Q: The site on this antibiotic biosynthesis monooxygenase, from a Caldilineaceae bacterium, mixes greasy helical side chains with glutamates. How does an antibody Fv cover the former while accommodating the charge of the latter?

The target sequence: MTIMNRRVFHIQPGEMPKALELLNEVGPKINFPGPCRVYHTLTGEFDRIIIEYEFADLAAYEAFWEEWSTTHAAEFMPRWRTVSLPGGSNELFVKDIEL

The starting heavy and light chains: VH: QVQLQQSDAELVKPGASVKISCKASGYTNDELSFHWAKQKPEQGLEWIGYILPFFGLIKYNEKFKGKATLTADKSSSTAYMQLNSLTSEDSAVYFCKRSAVGHWGQGTTLTVSS VL: DIQMTQSPASLSVSVGETVTITCRASENIGNGLAWYQQKQGKSPQLLVYAASKLADGVPSRFSGSGSGTQYSLKINSLQSEDFGSYYCQHLSVETYTFGGGTRLEIK

A: At the outset, the heavy loops meet the helical face around target Glu62 and reach the strand residues Arg7 and Asn90 to Leu92. The light chain meets target Met1, Ala59 and Ala63. Numbering is sequential along each chain. All structures and binding outcomes here are computed, not measured.

Q: Does the Fv gain or lose affinity with heavy Glu31 to Val and heavy Leu52 to Phe?

A: It gains substantially, by prediction. Val31 gives up a salt bridge to target Arg7 and a hydrogen bond to Asn90, but its backbone bonds to Tyr61. Leu52 reached only target Leu58, whereas Phe52 also covers Tyr61 and Glu62. The broader ring plausibly fills the space better, though this step cannot divide the credit. Both substitutions enter the parent sequence, the best design so far.

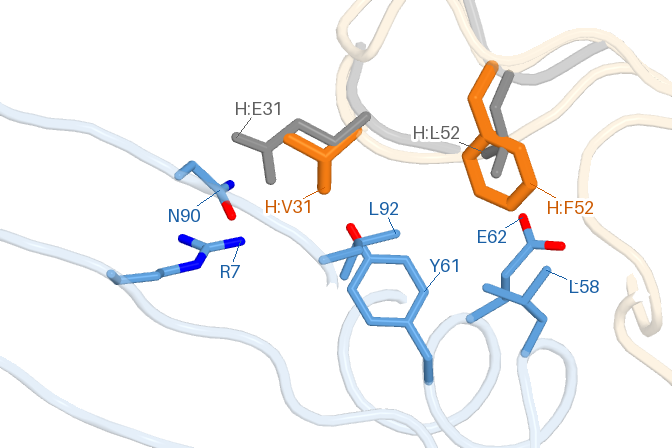
Heavy Glu31 to Val and Leu52 to Phe near target Arg7, Leu58, Tyr61, Glu62 and Asn90, with old side chains gray, new ones orange and target residues blue. Throughout, dashed lines are the polar contacts of just the one model drawn; the description keeps to bonds found in a majority of the models.

Q: After heavy Phe54 to Met and heavy Ser99 to Pro, how well does it bind?

A: Probably far less well. Phe54 rested on target Asn90, and Met54 finds no lasting partner. Pro99 adds Glu66 to serine's contact with target Glu62, but heavy Ala100 and Val101 lose their packing on target Ala59 and Ala63. Proline may distort that loop, or the missing ring may matter more. Neither is kept.

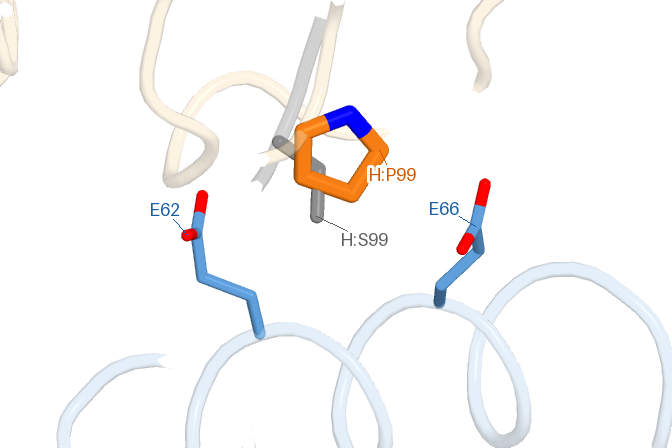
Heavy Ser99 to Pro beside target Glu62 and Glu66.

Q: Does light Tyr96 to Phe leave binding better or worse than the parent sequence's?

A: Worse, in the model. Tyr96 grazes target Leu58 and Ala59, while Phe96 grazes only Leu58, and light Glu94 slips off target Met1. The hydroxyl may help position this loop, so tyrosine stays.

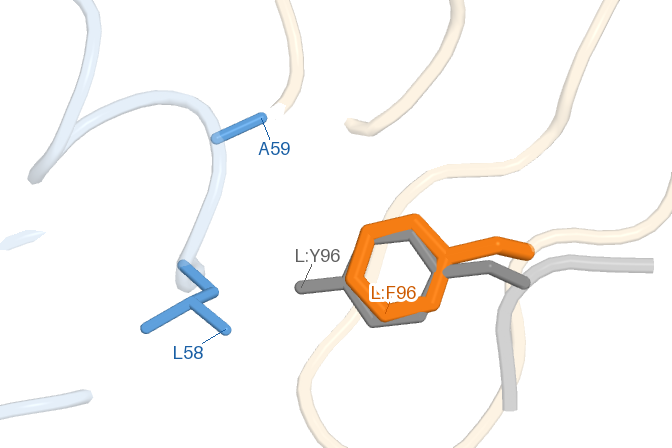
Light Tyr96 to Phe near target Leu58 and Ala59.

Q: True or false: with heavy Ser33 to Ala, the Fv no longer binds as well.

A: False; it is predicted to bind better. Ser33 bonded to target Glu62 through both backbone and side chain. Ala33 keeps the backbone bond, and heavy His35 now hydrogen bonds to Glu62. Removing the hydroxyl apparently lets the carboxylate find a more suitable partner. Ala33 joins the parent sequence.

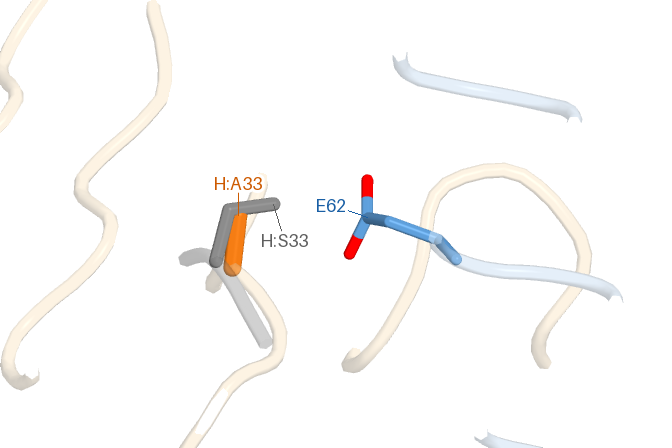
Heavy Ser33 to Ala beside target Glu62.

Q: Assume light Thr95 becomes Gln. Is binding predicted to drop?

A: No, it is predicted to stay about level. Neither side chain makes a lasting contact with the target, which probably explains the indifference. Thr95 remains.

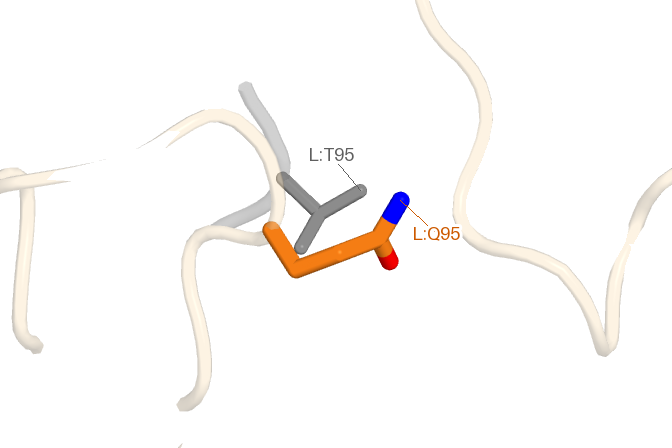
Light Thr95 to Gln, with no target residue close enough to draw.

Q: What happens to binding with heavy Tyr50 to Glu?

A: Predicted binding gets weaker. Tyr50 brushes target Leu58, whereas Glu50 puts a negative charge near target Glu62, where repulsion is likely. Heavy Ser99 also loses its hydrogen bond to target Glu66, and light Ser92 and Glu94 let go of Met1. The substitution is dropped.

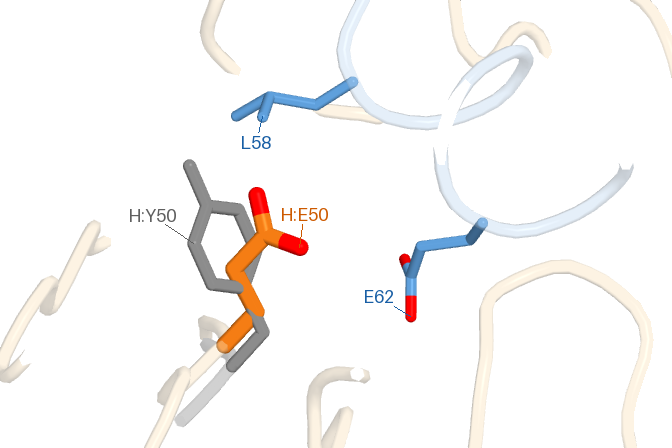
Heavy Tyr50 to Glu near target Leu58 and Glu62.

Q: Is affinity gained or lost with heavy Tyr50 to Asp and light Leu91 to Ile?

A: The prediction is a large loss. Asp50 makes no sustained contact, while Ile91 sits against target Ala59 as leucine did. The same links to target Glu66 and Met1 vanish as with Glu50, which casts suspicion on exchanging the ring for an acid, though Ile91 may contribute. The parent sequence stands.

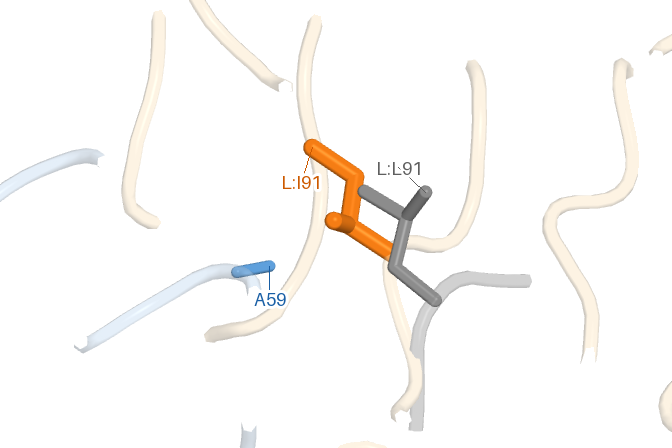
Light Leu91 to Ile beside target Ala59.

Q: How well does it bind after heavy Leu32 to Ile and heavy Gly102 to Asp?

A: Probably much less well, and the Fv cannot be placed reliably, so the new contacts are unknown. In the parent sequence, Leu32 lies against target Glu62 and Glu66, and Gly102 just reaches Glu66. An acid there could be repelled, and isoleucine's branching could fit poorly. Both are discarded.

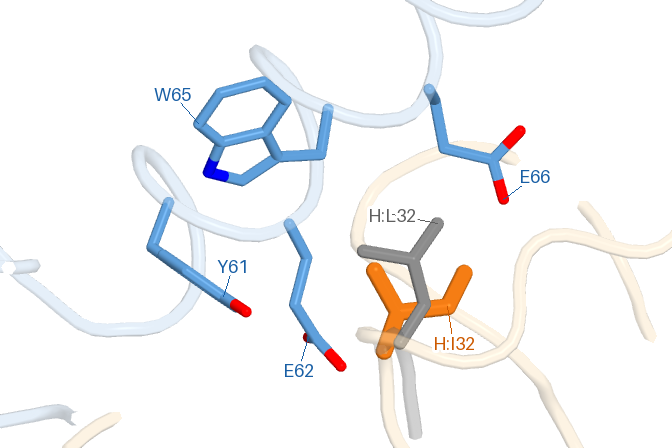
Heavy Leu32 to Ile near target Tyr61, Glu62, Trp65 and Glu66.

Q: Is binding better or worse with light Tyr96 to Leu?

A: Far worse, as modelled. Leu96 loses tyrosine's glancing contact with target Leu58 and Ala59. Light Val93 picks up target Ile3, but the backbone bond from light Ser92 to Met1 breaks. Taken with Phe96, this suggests that both ring and hydroxyl support the loop. Tyr96 is retained.

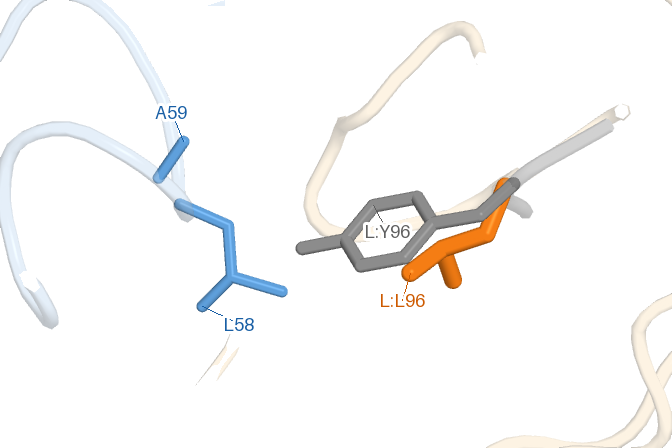
Light Tyr96 to Leu near target Leu58 and Ala59.

Q: True or false: heavy Tyr50 to Trp with light Tyr96 to Phe weakens binding.

A: True, it is expected to bind much less well. Trp50 presses more fully on target Leu58, but Phe96 loses touch with the target, and the hydrogen bonds from heavy Ser99 to Glu66 and light Ser92 to Met1 disappear. Phe96 alone cost less in an earlier parent sequence, so the bulky indole may add to the damage. Both tyrosines stay.

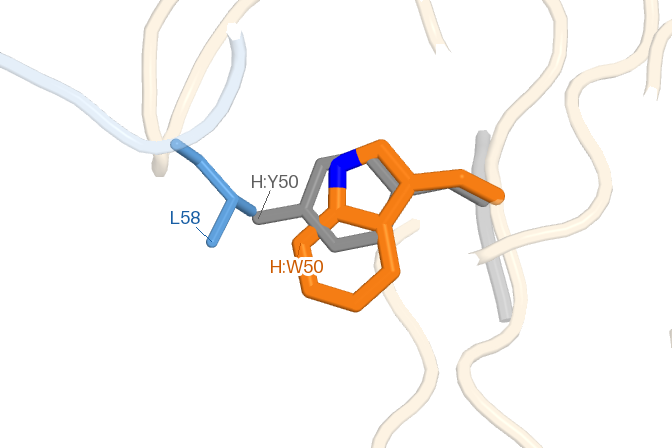
Heavy Tyr50 to Trp beside target Leu58.

Q: Suppose heavy Asn29 becomes Leu and heavy Phe52 becomes Trp. Is binding predicted to drop?

A: Yes, sharply, and no trustworthy arrangement of the complex emerges. Asn29 hydrogen bonds to target Ser69 and the Trp65 backbone, which leucine's side chain cannot do. Tryptophan may also overfill the space Phe52 occupies against target Leu58, Tyr61 and Glu62. Either could be responsible, and neither is carried forward.

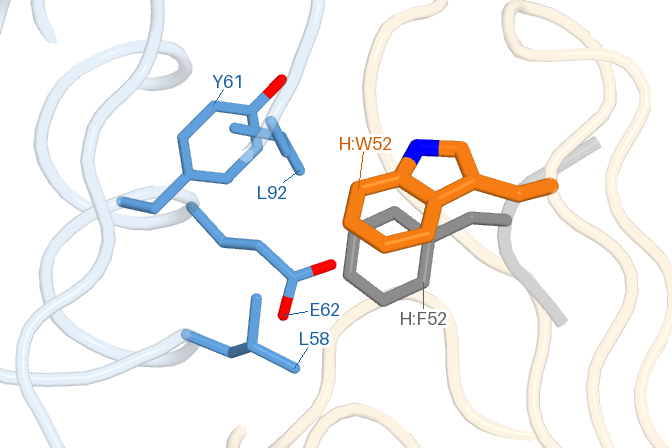
Heavy Phe52 to Trp near target Leu58, Tyr61, Glu62 and Leu92.

Q: What happens with heavy Val31 to Tyr?

A: Predicted binding is roughly unchanged. The backbone bond to target Tyr61 survives, and the new ring reaches Asn90. However, heavy Phe54 loses Asn90 and heavy Phe55 loses Tyr61, so the gain and losses seem to cancel. Val31 stays.

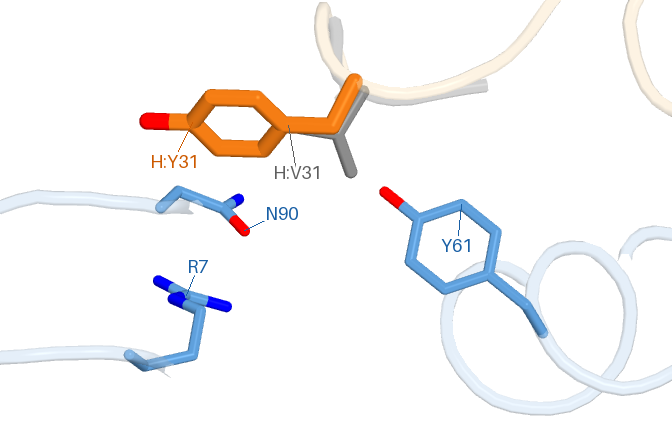
Heavy Val31 to Tyr near target Arg7, Tyr61 and Asn90.

Q: Does the Fv gain or lose affinity with light Val93 to Gly and light Glu94 to Leu?

A: It gains predicted affinity. Position 93 only skims target Met1, before and after, while Leu94 lies against Met1 as glutamate did. The contacts alone do not explain the gain. Leucine may be a better nonpolar partner for methionine, or glycine may relax the loop. Both enter the parent sequence.

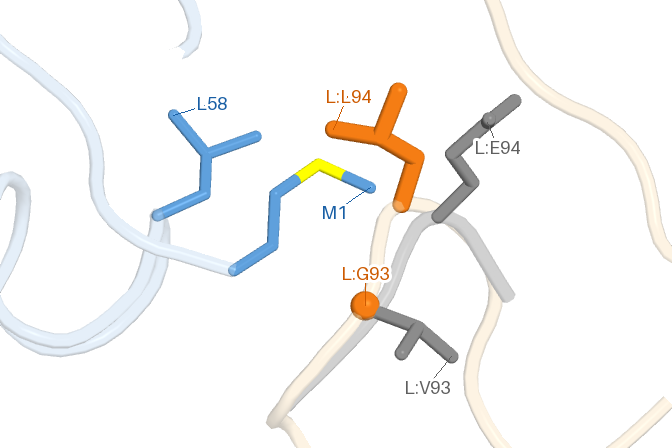
Light Val93 to Gly and Glu94 to Leu near target Met1 and Leu58.

Q: After heavy Phe52 to Leu, how well does it bind?

A: Probably far less well. Leucine keeps target Leu58 but gives up Tyr61 and Glu62, and light Ser92 loses its bond to Met1. This reversal isolates position 52 and suggests that the ring supplied much of the first step's gain. Phe52 stays.

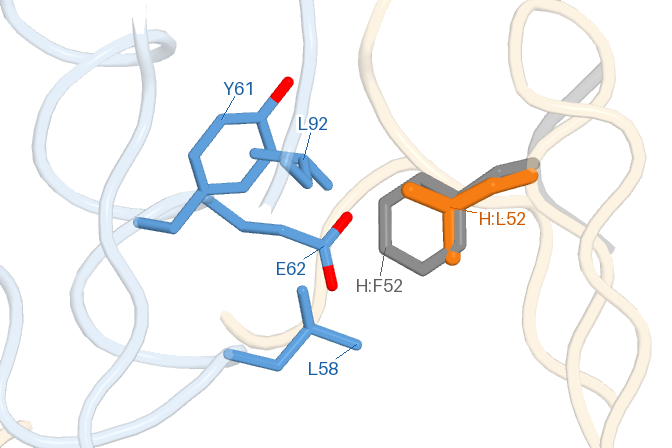
Heavy Phe52 to Leu near target Leu58, Tyr61, Glu62 and Leu92.

Q: With heavy Thr28 to Gln and heavy Asn29 to Ser, does the Fv hold the target more tightly or less tightly than the parent sequence does?

A: Neither; predicted binding looks about equal. Gln28 grazes target Ser69 as threonine did. Ser29 trades asparagine's hydrogen bonds for faint contact with target Trp65 and Ser69. Those bonds therefore seem dispensable, perhaps because water can replace them at the rim. The parent sequence is unchanged.

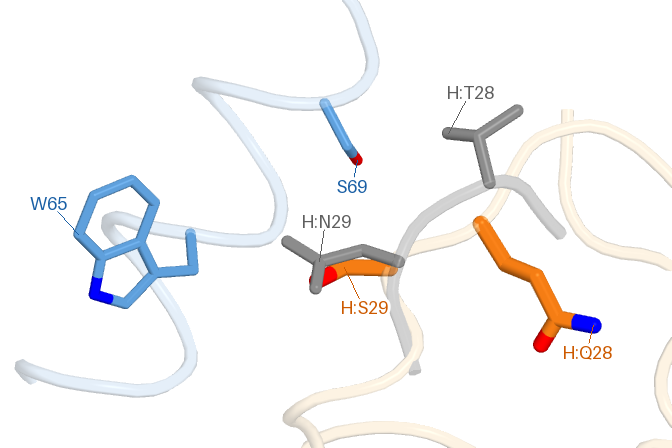
Heavy Thr28 to Gln and Asn29 to Ser near target Trp65 and Ser69.

Q: True or false: with heavy Phe52 to Leu and heavy Ala100 to Arg, it binds less well.

A: True, by a wide predicted margin, and its placement is too uncertain to read contacts from. Ala100 nestles against target Ala59 and Glu62, with a backbone bond to the latter. Arginine may not fit there, despite its complementary charge. But Leu52 is already very costly alone, so arginine's own effect is unknown. Neither is adopted.

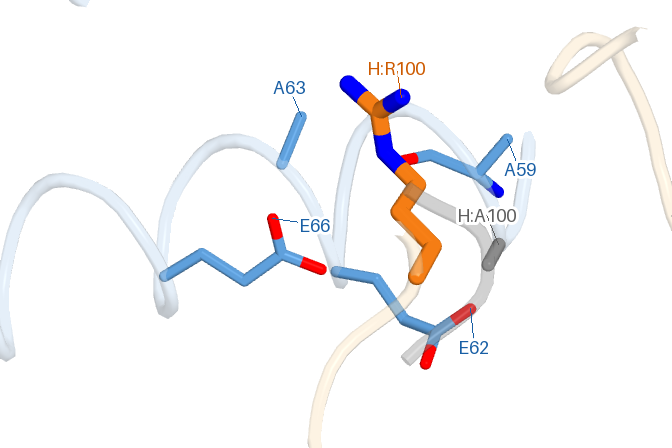
Heavy Ala100 to Arg near target Ala59, Glu62, Ala63 and Glu66.

Q: Assume heavy Leu32 becomes Tyr. Is binding predicted to drop?

A: Yes, it is predicted to drop. Tyr32 keeps target Glu62 and Glu66 and adds Trp65, but heavy Ala100 no longer packs against Glu62. The larger ring may disturb the fit around that glutamate. Leu32 stays.

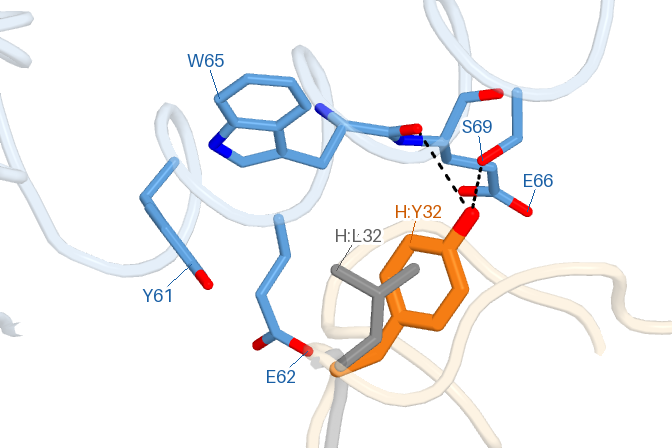
Heavy Leu32 to Tyr near target Tyr61, Glu62, Trp65, Glu66 and Ser69.

Q: Which design is best overall?

A: The one with heavy Val31, Ala33 and Phe52 and light Gly93 and Leu94. It is predicted to bind far better than the starting Fv, with a confidently modelled interface.

Its sequence: VH: QVQLQQSDAELVKPGASVKISCKASGYTNDVLAFHWAKQKPEQGLEWIGYIFPFFGLIKYNEKFKGKATLTADKSSSTAYMQLNSLTSEDSAVYFCKRSAVGHWGQGTTLTVSS VL: DIQMTQSPASLSVSVGETVTITCRASENIGNGLAWYQQKQGKSPQLLVYAASKLADGVPSRFSGSGSGTQYSLKINSLQSEDFGSYYCQHLSGLTYTFGGGTRLEIK

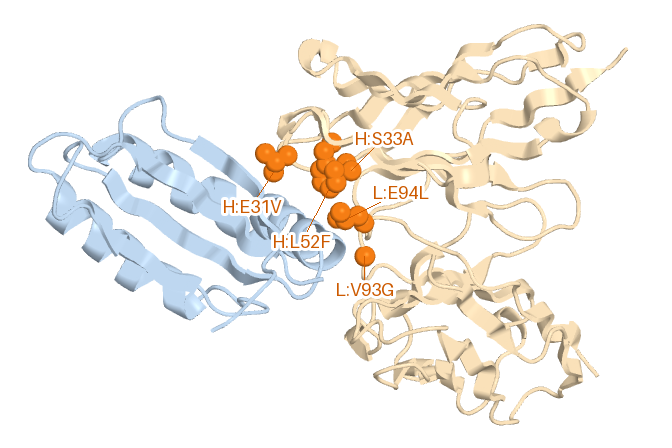
The whole final complex, with the target pale blue, the binder pale orange and side chains that differ from the start as orange spheres.

Q: What does this target want from a binder?

A: The predictions favor phenylalanine at heavy 52, spanning target Leu58, Tyr61 and Glu62. They favor surrounding Glu62 with heavy Leu32, backbone bonds from the small Ala33 and Ala100, and a hydrogen bond from His35. Heavy Phe54 and Phe55 cover the strand around target Asn90, although neither is tested alone. Light Gly93 and Leu94 are favored as a pair beside target Met1.

Tyrosines at heavy 50 and light 96 appear worth keeping despite their modest direct contact, while heavy 28, 29 and 31 and light 95 tolerate some change. The predictions argue against an acid at heavy 50, leucine at heavy 52, and added bulk that wins one contact while disturbing the fit around target Glu62.